# Mutating a nanobody against the protease Prp

The target is Prp, a ribosomal processing cysteine protease from Eubacteriaceae. The binder is a nanobody of 116 residues, with three binding loops called CDR1, CDR2 and CDR3.

Target sequence: MITCNFQREDGMIKSLVVNGHSGYDDIGKDIVCAAVSTLTISAINGLLEYVKLEFYYKVNEDGFLEFRIPEIYDDKQFTKAKAILETLYLGLKSIEKEYESYVKVVG

Starting nanobody: QVQLVESGGGLVQPRGSLRLSCAASGFTSSILLESWYRQAPGKEREMVSTILVGTGHTNYSDSVKGRFTISRDNAKNTVYLHMNSLKPEDTAVYYCNAMTISGGPWGQGTQVTVSS

Predicted starting complex, target first:
């Protein structure tokens, strides 16, 4: 099972940690792993290139992305980051709904 | 499938420099990002640096920031780690990793030893 752990402060998503393995199919054929990874990298790209936000991210031991965003003081930057992060959350919730035995979203 | 081969490790004196290479082959167009990790004996594998293939954005751990530089030669499908101001604490096996659309392969590693 893949677990997507969101941390929030005052309703704002501050971090995501993804752990585990889907067990849906073999490495290289696992459409559940591919969906989670693609949504996560798309959000990171949007935060980096569209919002111009600097933040910590890495590929963890399970081969998934983790990230933590800093305090955002600019109102426009905050609004853009919030939209991207909530879209990521909703995307992962949709995957959880279709693949309940393989993905869990927390937070 | 993507395969990764690291090279360029060796023995170096403190404050010396070294360049690691990670050559990618196979379905390299599926690579979304590449990273360098390291593992010293008895320690957990830790992230050193990451580069996003599409944008060229780079990220570094605090322990190497300002001393190490990650870069990518897109024509050669090769990622480099330029290591400067090396310290004995940088002694480790260095691993290359790629995140692809279908999973993330690892290289077999290259040893870097900084003499004390």
């Amino acid at each position: 099972m893949i677990t997507c752990n969101f941390q929030r402060e005052d309703g704002m998503i501050k971090s995501l940690v993804v752990n585990g393995h889907s067990g849906y199919d073999d490495i290289g054929k696992d459409i559940v792993c591919a969906a989670v990874s693609t949504l996560t990298i798309s959000a990171i790209n949007g935060l980096l290139e569209y919002v111009k936000l600097e933040f910590y991210y890495k590929v963890n031991e399970d081969g998934f992305l983790e990230f933590r965003i800093p305090e955002i003081y600019d109102d426009k930057q905050f609004t853009k980051a919030k939209a991207i992060l909530e879209t990521l959350y909703l995307g992962l919730k949709s995957i959880e709904k279709e693949y309940e035995s393989y993905v869990k979203v927390v937070g | 499938q993507v395969q990764l081969v690291e090279s360029g490790g060796g023995l170096v004196q403190p404050r010396g420099s070294l360049r690691l290479s990670c050559a990618a082959s196979g379905f390299t167009s599926s690579i979304l990002l590449e990273s360098w990790y390291r593992q010293a004996p008895g320690k957990e594998r830790e992230m050193v640096s990451t580069i996003l293939v599409g944008t060229g954005h780079t990220n570094y751990s605090d322990s190497v920031k300002g001393r190490f530089t990650i870069s990518r030669d897109n024509a050669k499908n090769t990622v480099y780690l330029h290591m400067n101001s090396l310290k004995p604490e940088d002694t480790a096996v260095y691993y290359c990793n790629a995140m692809t659309i279908s999973g993330g392969p690892w290289g077999q590693g290259t040893q870097v030893t900084v003499s004390s």

The site on the target comprises a loop (I27 to D30), helical residues between I31 and E49, and strand residues Y57 to V59 and G63 to L65. Numbering runs sequentially along each chain and follows no antibody scheme.

All structures and binding outcomes here come from computation, not measurement. Each step mutates the baseline, the best design so far. The first baseline is the starting nanobody, which has no reliable modelled position on the target.

## Step 1: T50→V, L52→I and H57→I

Set against the baseline, this triple mutant is at a predicted disadvantage. It puts β-branched hydrocarbon side chains at three CDR2 positions and removes two polar groups. Neither design docks reliably, so contacts cannot explain the loss. The mutations are dropped.

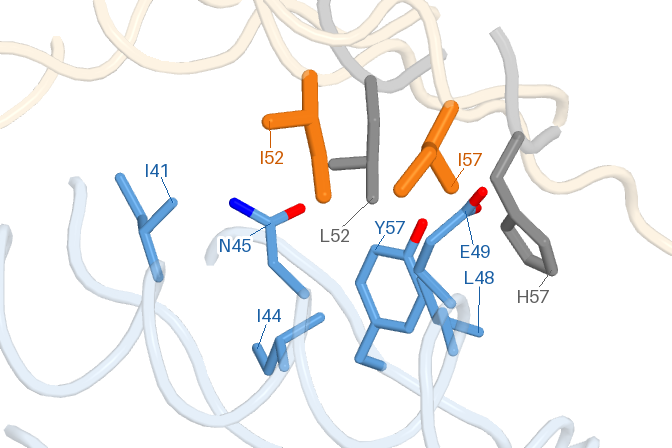
Binder L52→I and H57→I near target I41, N45 and Y57, with old side chains gray, new ones orange and target residues blue. Throughout, dashed lines are the polar contacts of just the one model drawn; the description keeps to bonds found in a majority of the models.

## Step 2: T50→N

T50→N makes no appreciable difference to predicted complex formation. The new CDR2 amide hydrogen-bonds to the backbone of target Y57. Such a bond replaces one to water, which may explain why it brings no clear benefit. The baseline keeps T50.

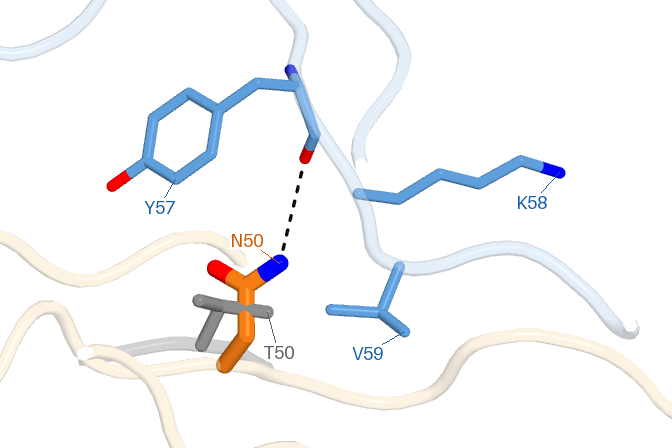
Binder T50→N beside target Y57, K58 and V59.

## Step 3: L33→F, I101→L and S102→D

With these mutations, the complex is predicted to form about as readily as before. CDR1 gains an aromatic ring, while CDR3 gains a negative charge and a reshaped hydrophobic side chain. The binder's placement remains uncertain, and the baseline stands.

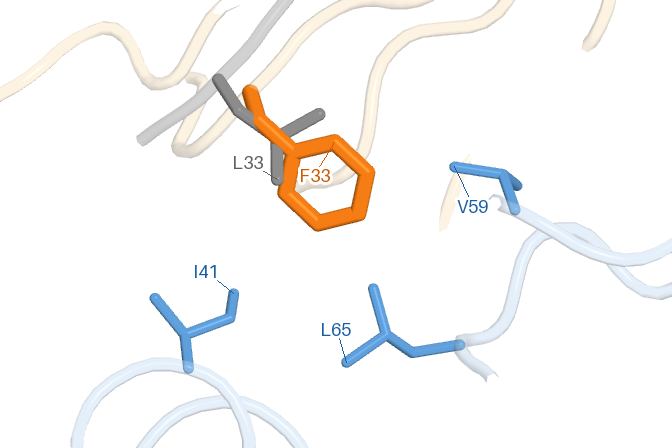
Binder L33→F with target I41, V59 and L65.

## Step 4: L32→V and I101→L

The predicted effect of this pair on binding is neutral. Both are conservative hydrophobic exchanges, one in CDR1 and one in CDR3. No dependable interface emerges, and neither is kept.

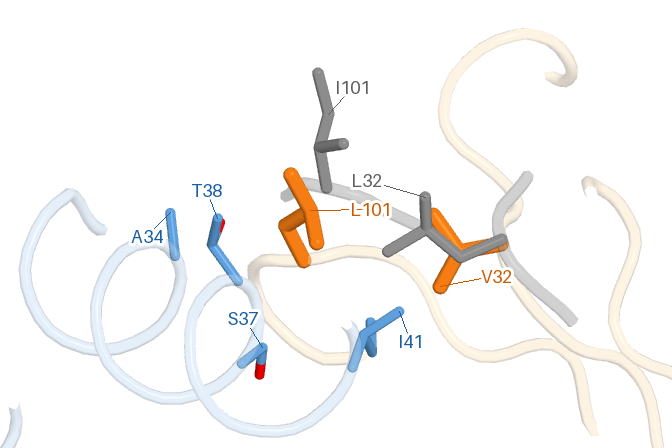
Binder L32→V and I101→L near target A34, S37, T38 and I41.

## Step 5: L32→K, N97→D and I101→M

The binder with these mutations roughly matches the baseline in computed binding. A positive charge in CDR1, with a negative charge and a flexible methionine in CDR3, still leaves the docking unresolved. All three are set aside.

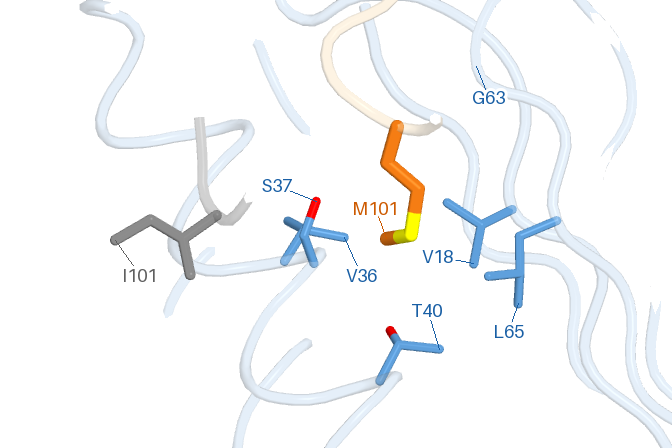
Binder I101→M near target V36, S37, T40 and L65, with the old binder laid onto the new pose.

## Step 6: I101→A

I101→A yields a binder expected to grip the target about as firmly as the baseline. Trimming this CDR3 side chain to a methyl group costs little, suggesting that isoleucine contributes little here, although there are no trustworthy contacts to check. The baseline is unchanged.

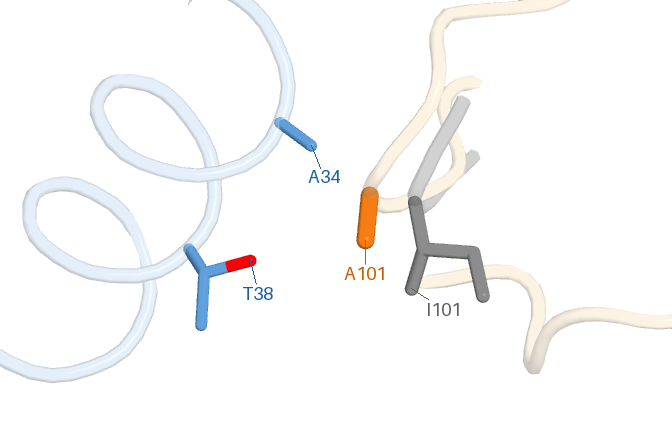
Binder I101→A beside target A34 and T38.

## Step 7: L33→F

Between L33→F and the baseline, the predicted advantage goes to the mutant. The previously unplaced binder now has a defined position, with its CDR1 ring against target S37, I41, V59 and L65. This largely hydrophobic patch spans helix and strands, and covering it plausibly anchors the binder.

The same mutation brings no gain in step 3, so its companions there apparently offset it. The F33 design becomes the baseline.

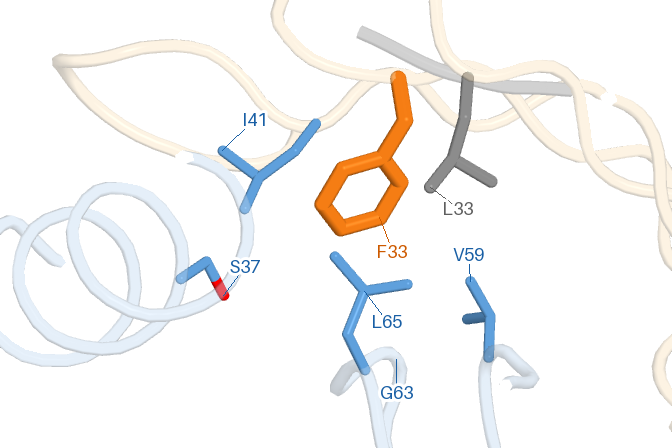
Binder L33→F among target S37, I41, V59 and L65.

## Step 8: G54→V and T55→V

The consequence of these CDR2 mutations is a predicted gain in complex formation. Binder G54 has no lasting contact, and V54 only grazes target N45. Binder V55 lies against target N45 and E49, as threonine does.

Nearby, binder L52 now meets target I41, and binder H57 both rests on and hydrogen-bonds to target Y57. The valines may therefore act by settling the loop, though their contributions cannot be separated. Both are carried forward.

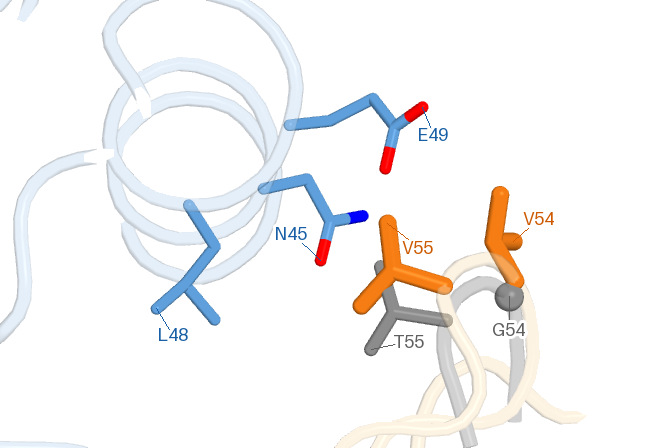
Binder G54→V and T55→V near target N45, L48 and E49.

## Step 9: V55→Y and P105→Y

With the two tyrosines, the modelled complex forms less readily. Binder Y55 keeps the contacts with target N45 and E49, but binder H57 leaves target Y57 and hydrogen-bonds to E49 instead. In CDR3, Y105 loses proline's faint contact with target G28. The added bulk may draw CDR2 off the strand, but either mutation could be responsible. Both are dropped.

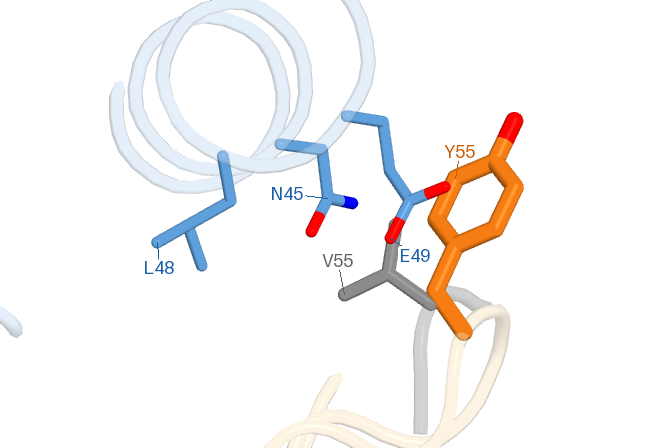
Binder V55→Y beside target N45, L48 and E49.

## Step 10: H57→S and I101→V

The computed effect of this pair on binding is positive. Binder S57 retains a hydrogen bond to target Y57 while giving up histidine's packing against target L48 and Y57. Binder V101, like isoleucine, only brushes target A34 and T38.

Smaller side chains may be easier to accommodate, but no new contact accounts for the gain. Both mutations enter the baseline.

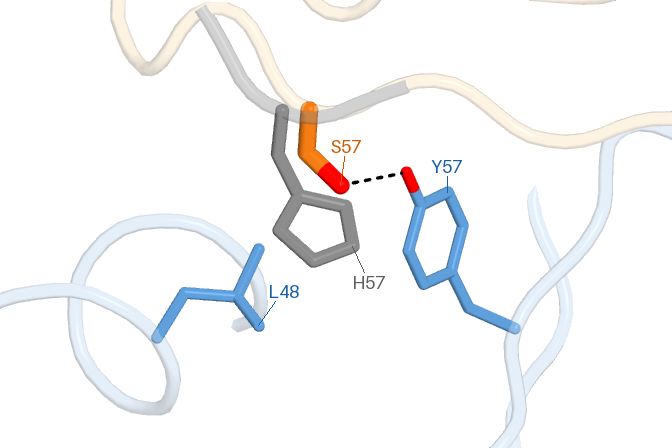
Binder H57→S with target L48 and Y57.

## Step 11: V55→T and G104→H

This binder is predicted to underperform the baseline by a wide margin. Binder T55 still lies against target N45 and E49. In CDR3, H104 reaches target C33, whereas glycine merely skims target G28.

Meanwhile, binder F33 loses target S37, and binder M99 loses target A34. A new contact can thus come with losses elsewhere, though the more polar residue at 55 may also matter. Neither mutation is kept.

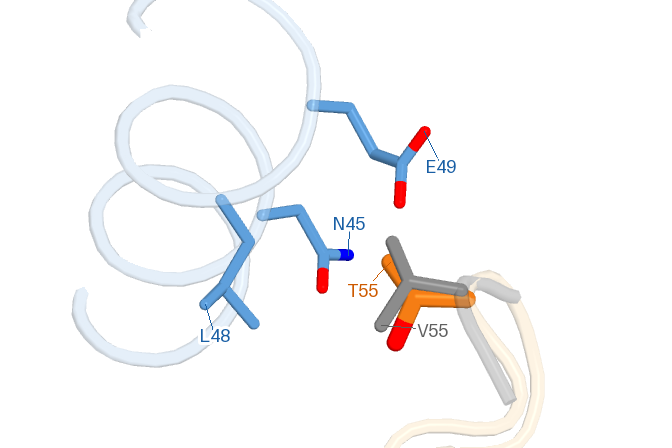
Binder V55→T near target N45, L48 and E49.

## Step 12: V55→T and V101→I

These reversions yield a binder expected to grip far less firmly than the baseline. Binder V55 rests on target N45 and E49, and V101 lightly meets target A34 and T38, but the mutant has no dependable placement.

V55→T now features in two large losses, hinting that a methyl group suits this position better than a hydroxyl. Neither step isolates it. The baseline retains both valines.

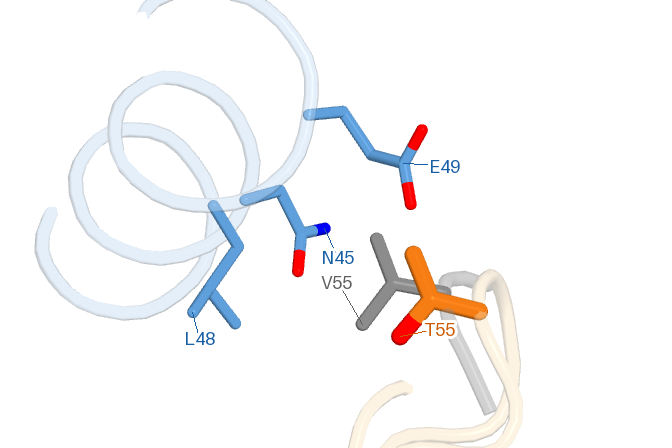
Binder V55→T near target N45, L48 and E49, with the variant laid onto the earlier design's pose.

## Step 13: F33→L, V55→H and M99→S

Against this triple mutant, the baseline holds the predicted advantage. Binder L33 keeps target I41, V59 and L65 but loses S37, and binder H55 keeps target E49 but loses N45. In CDR3, serine gives up methionine's packing on target A34 and S37 and scarcely reaches I41.

Binder L52 also leaves target I41, and binder framework residue Y37 loses its hydrogen bond to the target N60 backbone. This general thinning of the interface probably explains the loss. The mutations are discarded.

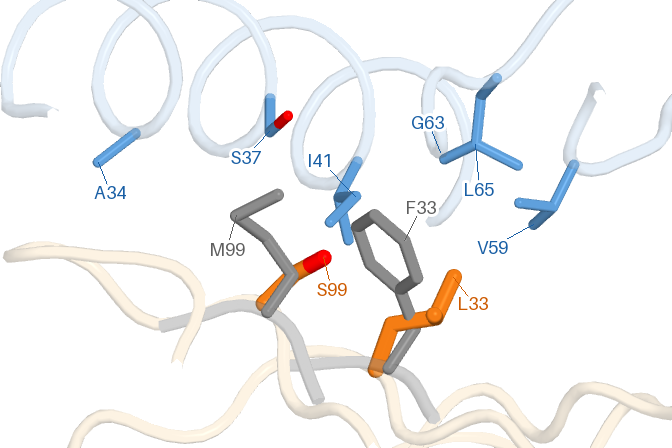
Binder F33→L and M99→S among target A34, S37, I41, V59 and L65.

## Step 14: L32→G, F33→L and G104→H

Together these mutations bring a large predicted gain in complex formation. CDR1 recedes: binder L32 lies against target T38 and I41, whereas G32 only grazes I41. Binder L33 keeps target V59 and L65 but releases S37 and I41.

CDR3 takes up the surface. Binder H104, replacing a glycine that hardly meets the target, lies against target C33 and F64, hydrogen-bonds to S37, and makes a backbone-to-backbone hydrogen bond with G28. Binder M99 trades target A34 for I41, V59 and F64. The bond from binder Y37 to target N60 is lost.

G104→H and F33→L each belong to an earlier losing combination, so context appears decisive. A slimmer CDR1 plausibly leaves room for CDR3 to seat. All three mutations pass into the baseline.

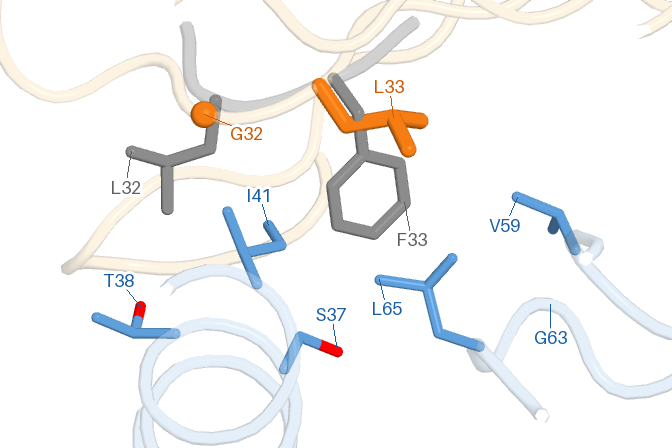
Binder L32→G and F33→L with target S37, T38, I41, V59 and L65.

## Step 15: L33→Y, S57→I and G103→T

After these mutations, the complex is predicted to form far less readily, and its geometry becomes uncertain. Tyrosine adds bulk and a hydroxyl where binder L33 meets hydrophobic target V59 and L65. Isoleucine removes the hydroxyl of binder S57, a residue that hydrogen-bonds to target Y57. Threonine adds a side chain where binder G103 skims target G28, K29, D30 and A34. Any of these could disturb the fit, and none is kept.

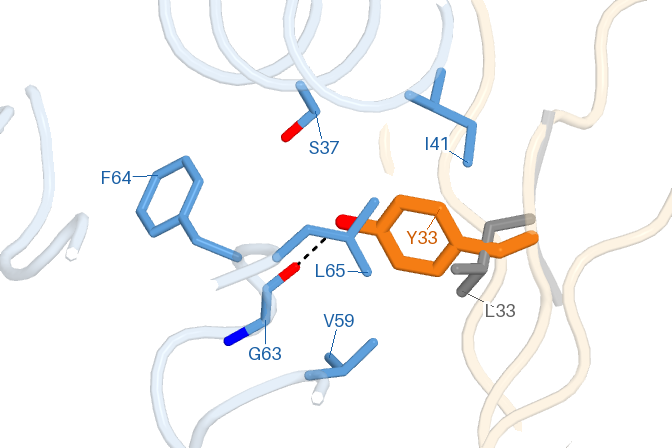
Binder L33→Y among target I41, V59, F64 and L65.

## Step 16: S57→K and N59→Y

The predicted effect of this CDR2 pair is strongly negative. In the baseline, binder S57 and N59 both rest on target Y57 and hydrogen-bond to it, N59 to its backbone. The mutant cannot be placed reliably. Its longer side chains probably fit poorly this close to the strand, and the baseline stands.

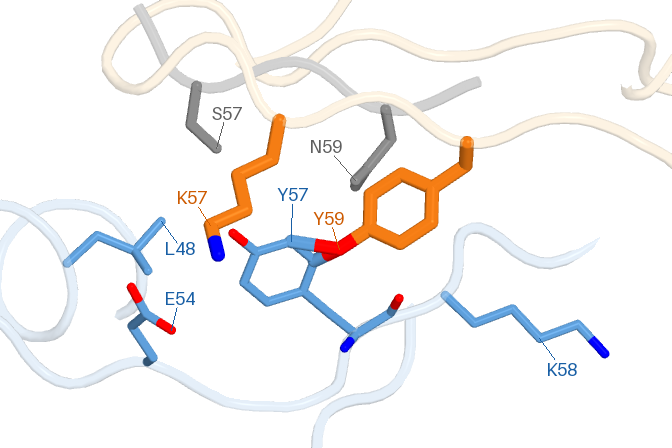
Binder S57→K and N59→Y near target L48, E54, Y57 and K58.

## Step 17: N59→Y

The binder with N59→Y alone falls far short of the baseline in predicted binding. The tyrosine lies against target K58, abandoning asparagine's packing and backbone hydrogen bond at target Y57. Binder L33 regains target I41, but this does not compensate.

This mutation is enough for a large loss without S57→K, which suggests that a compact amide bonded to the strand is worth more than an aromatic contact beside it. N59 stays.

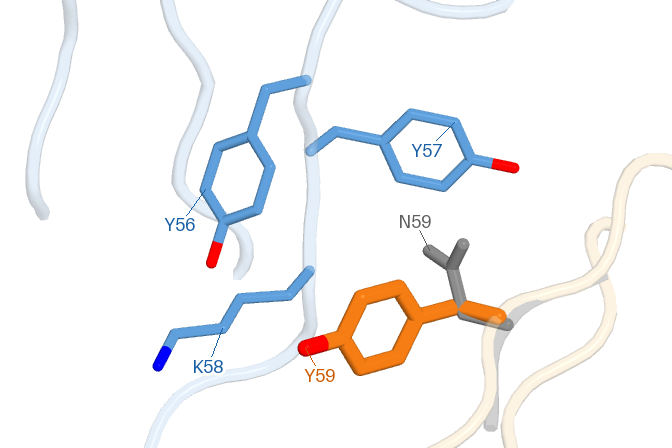
Binder N59→Y beside target Y56, Y57 and K58.

## Step 18: T100→W and V101→F

This pair yields a binder expected to hold the target far less firmly than the baseline. Both original CDR3 residues lightly touch target A34 and T38, and with the aromatic replacements no reliable docking remains. Light contact need not mean spare room, and the rings may crowd the helix or reshape the loop. Both are rejected.

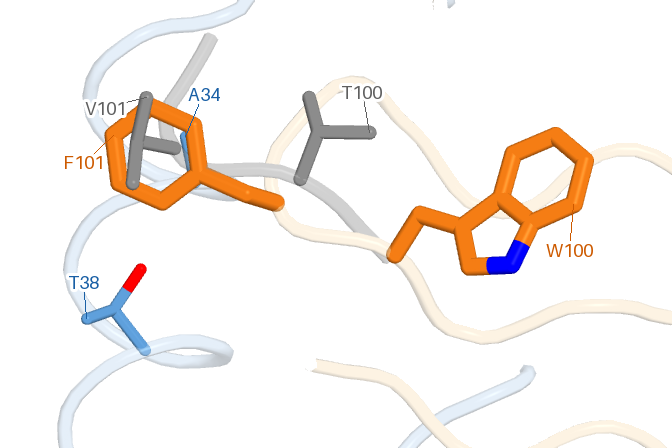
Binder T100→W and V101→F near target A34 and T38.

## The final design

The best design is the baseline from step 14, with a confidently modelled interface and far better predicted binding than the start. It carries L32→G, G54→V, T55→V, H57→S, I101→V and G104→H. Position 33 has returned to leucine.

Final nanobody: QVQLVESGGGLVQPRGSLRLSCAASGFTSSIGLESWYRQAPGKEREMVSTILVVVGSTNYSDSVKGRFTISRDNAKNTVYLHMNSLKPEDTAVYYCNAMTVSGHPWGQGTQVTVSS

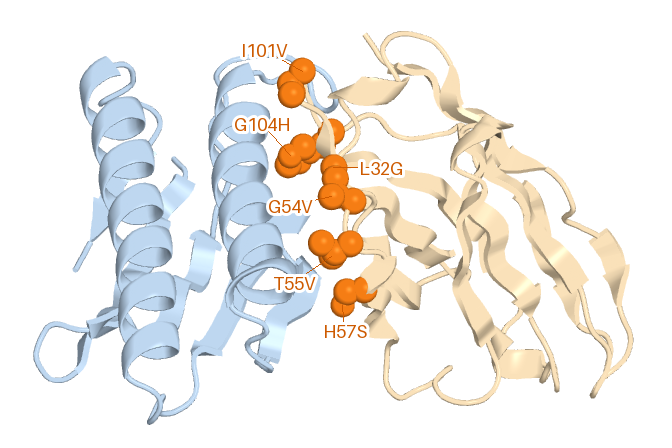
The whole final complex, with the target pale blue, the binder pale orange and side chains that differ from the start as orange spheres.

## What this target wants from a binder

The predictions favor hydrophobic cover for target I41, V59, F64 and L65. Binder M99 spans this patch, supported by L33, T50 and L52. Phenylalanine at binder 33 helps the starting design, but the best arrangement combines leucine there with G32 and with H104, which reaches target G28, C33, S37 and F64.

At target Y57, they favor compact hydrogen-bonding side chains: serine at binder 57 and asparagine at 59, the latter supported by a single-mutation comparison. Beside the helical residues they favor valines at binder 54, 55 and 101, although that evidence comes from combined mutations.

The predictions disfavor tyrosine at binder 59. They also disfavor combinations that put large side chains at 57, aromatic rings at 100 and 101, or serine at 99, and those that replace V55 or add bulk at 33 and 103. Because one mutation can appear in both a gain and a loss, each is best judged together with its neighbors.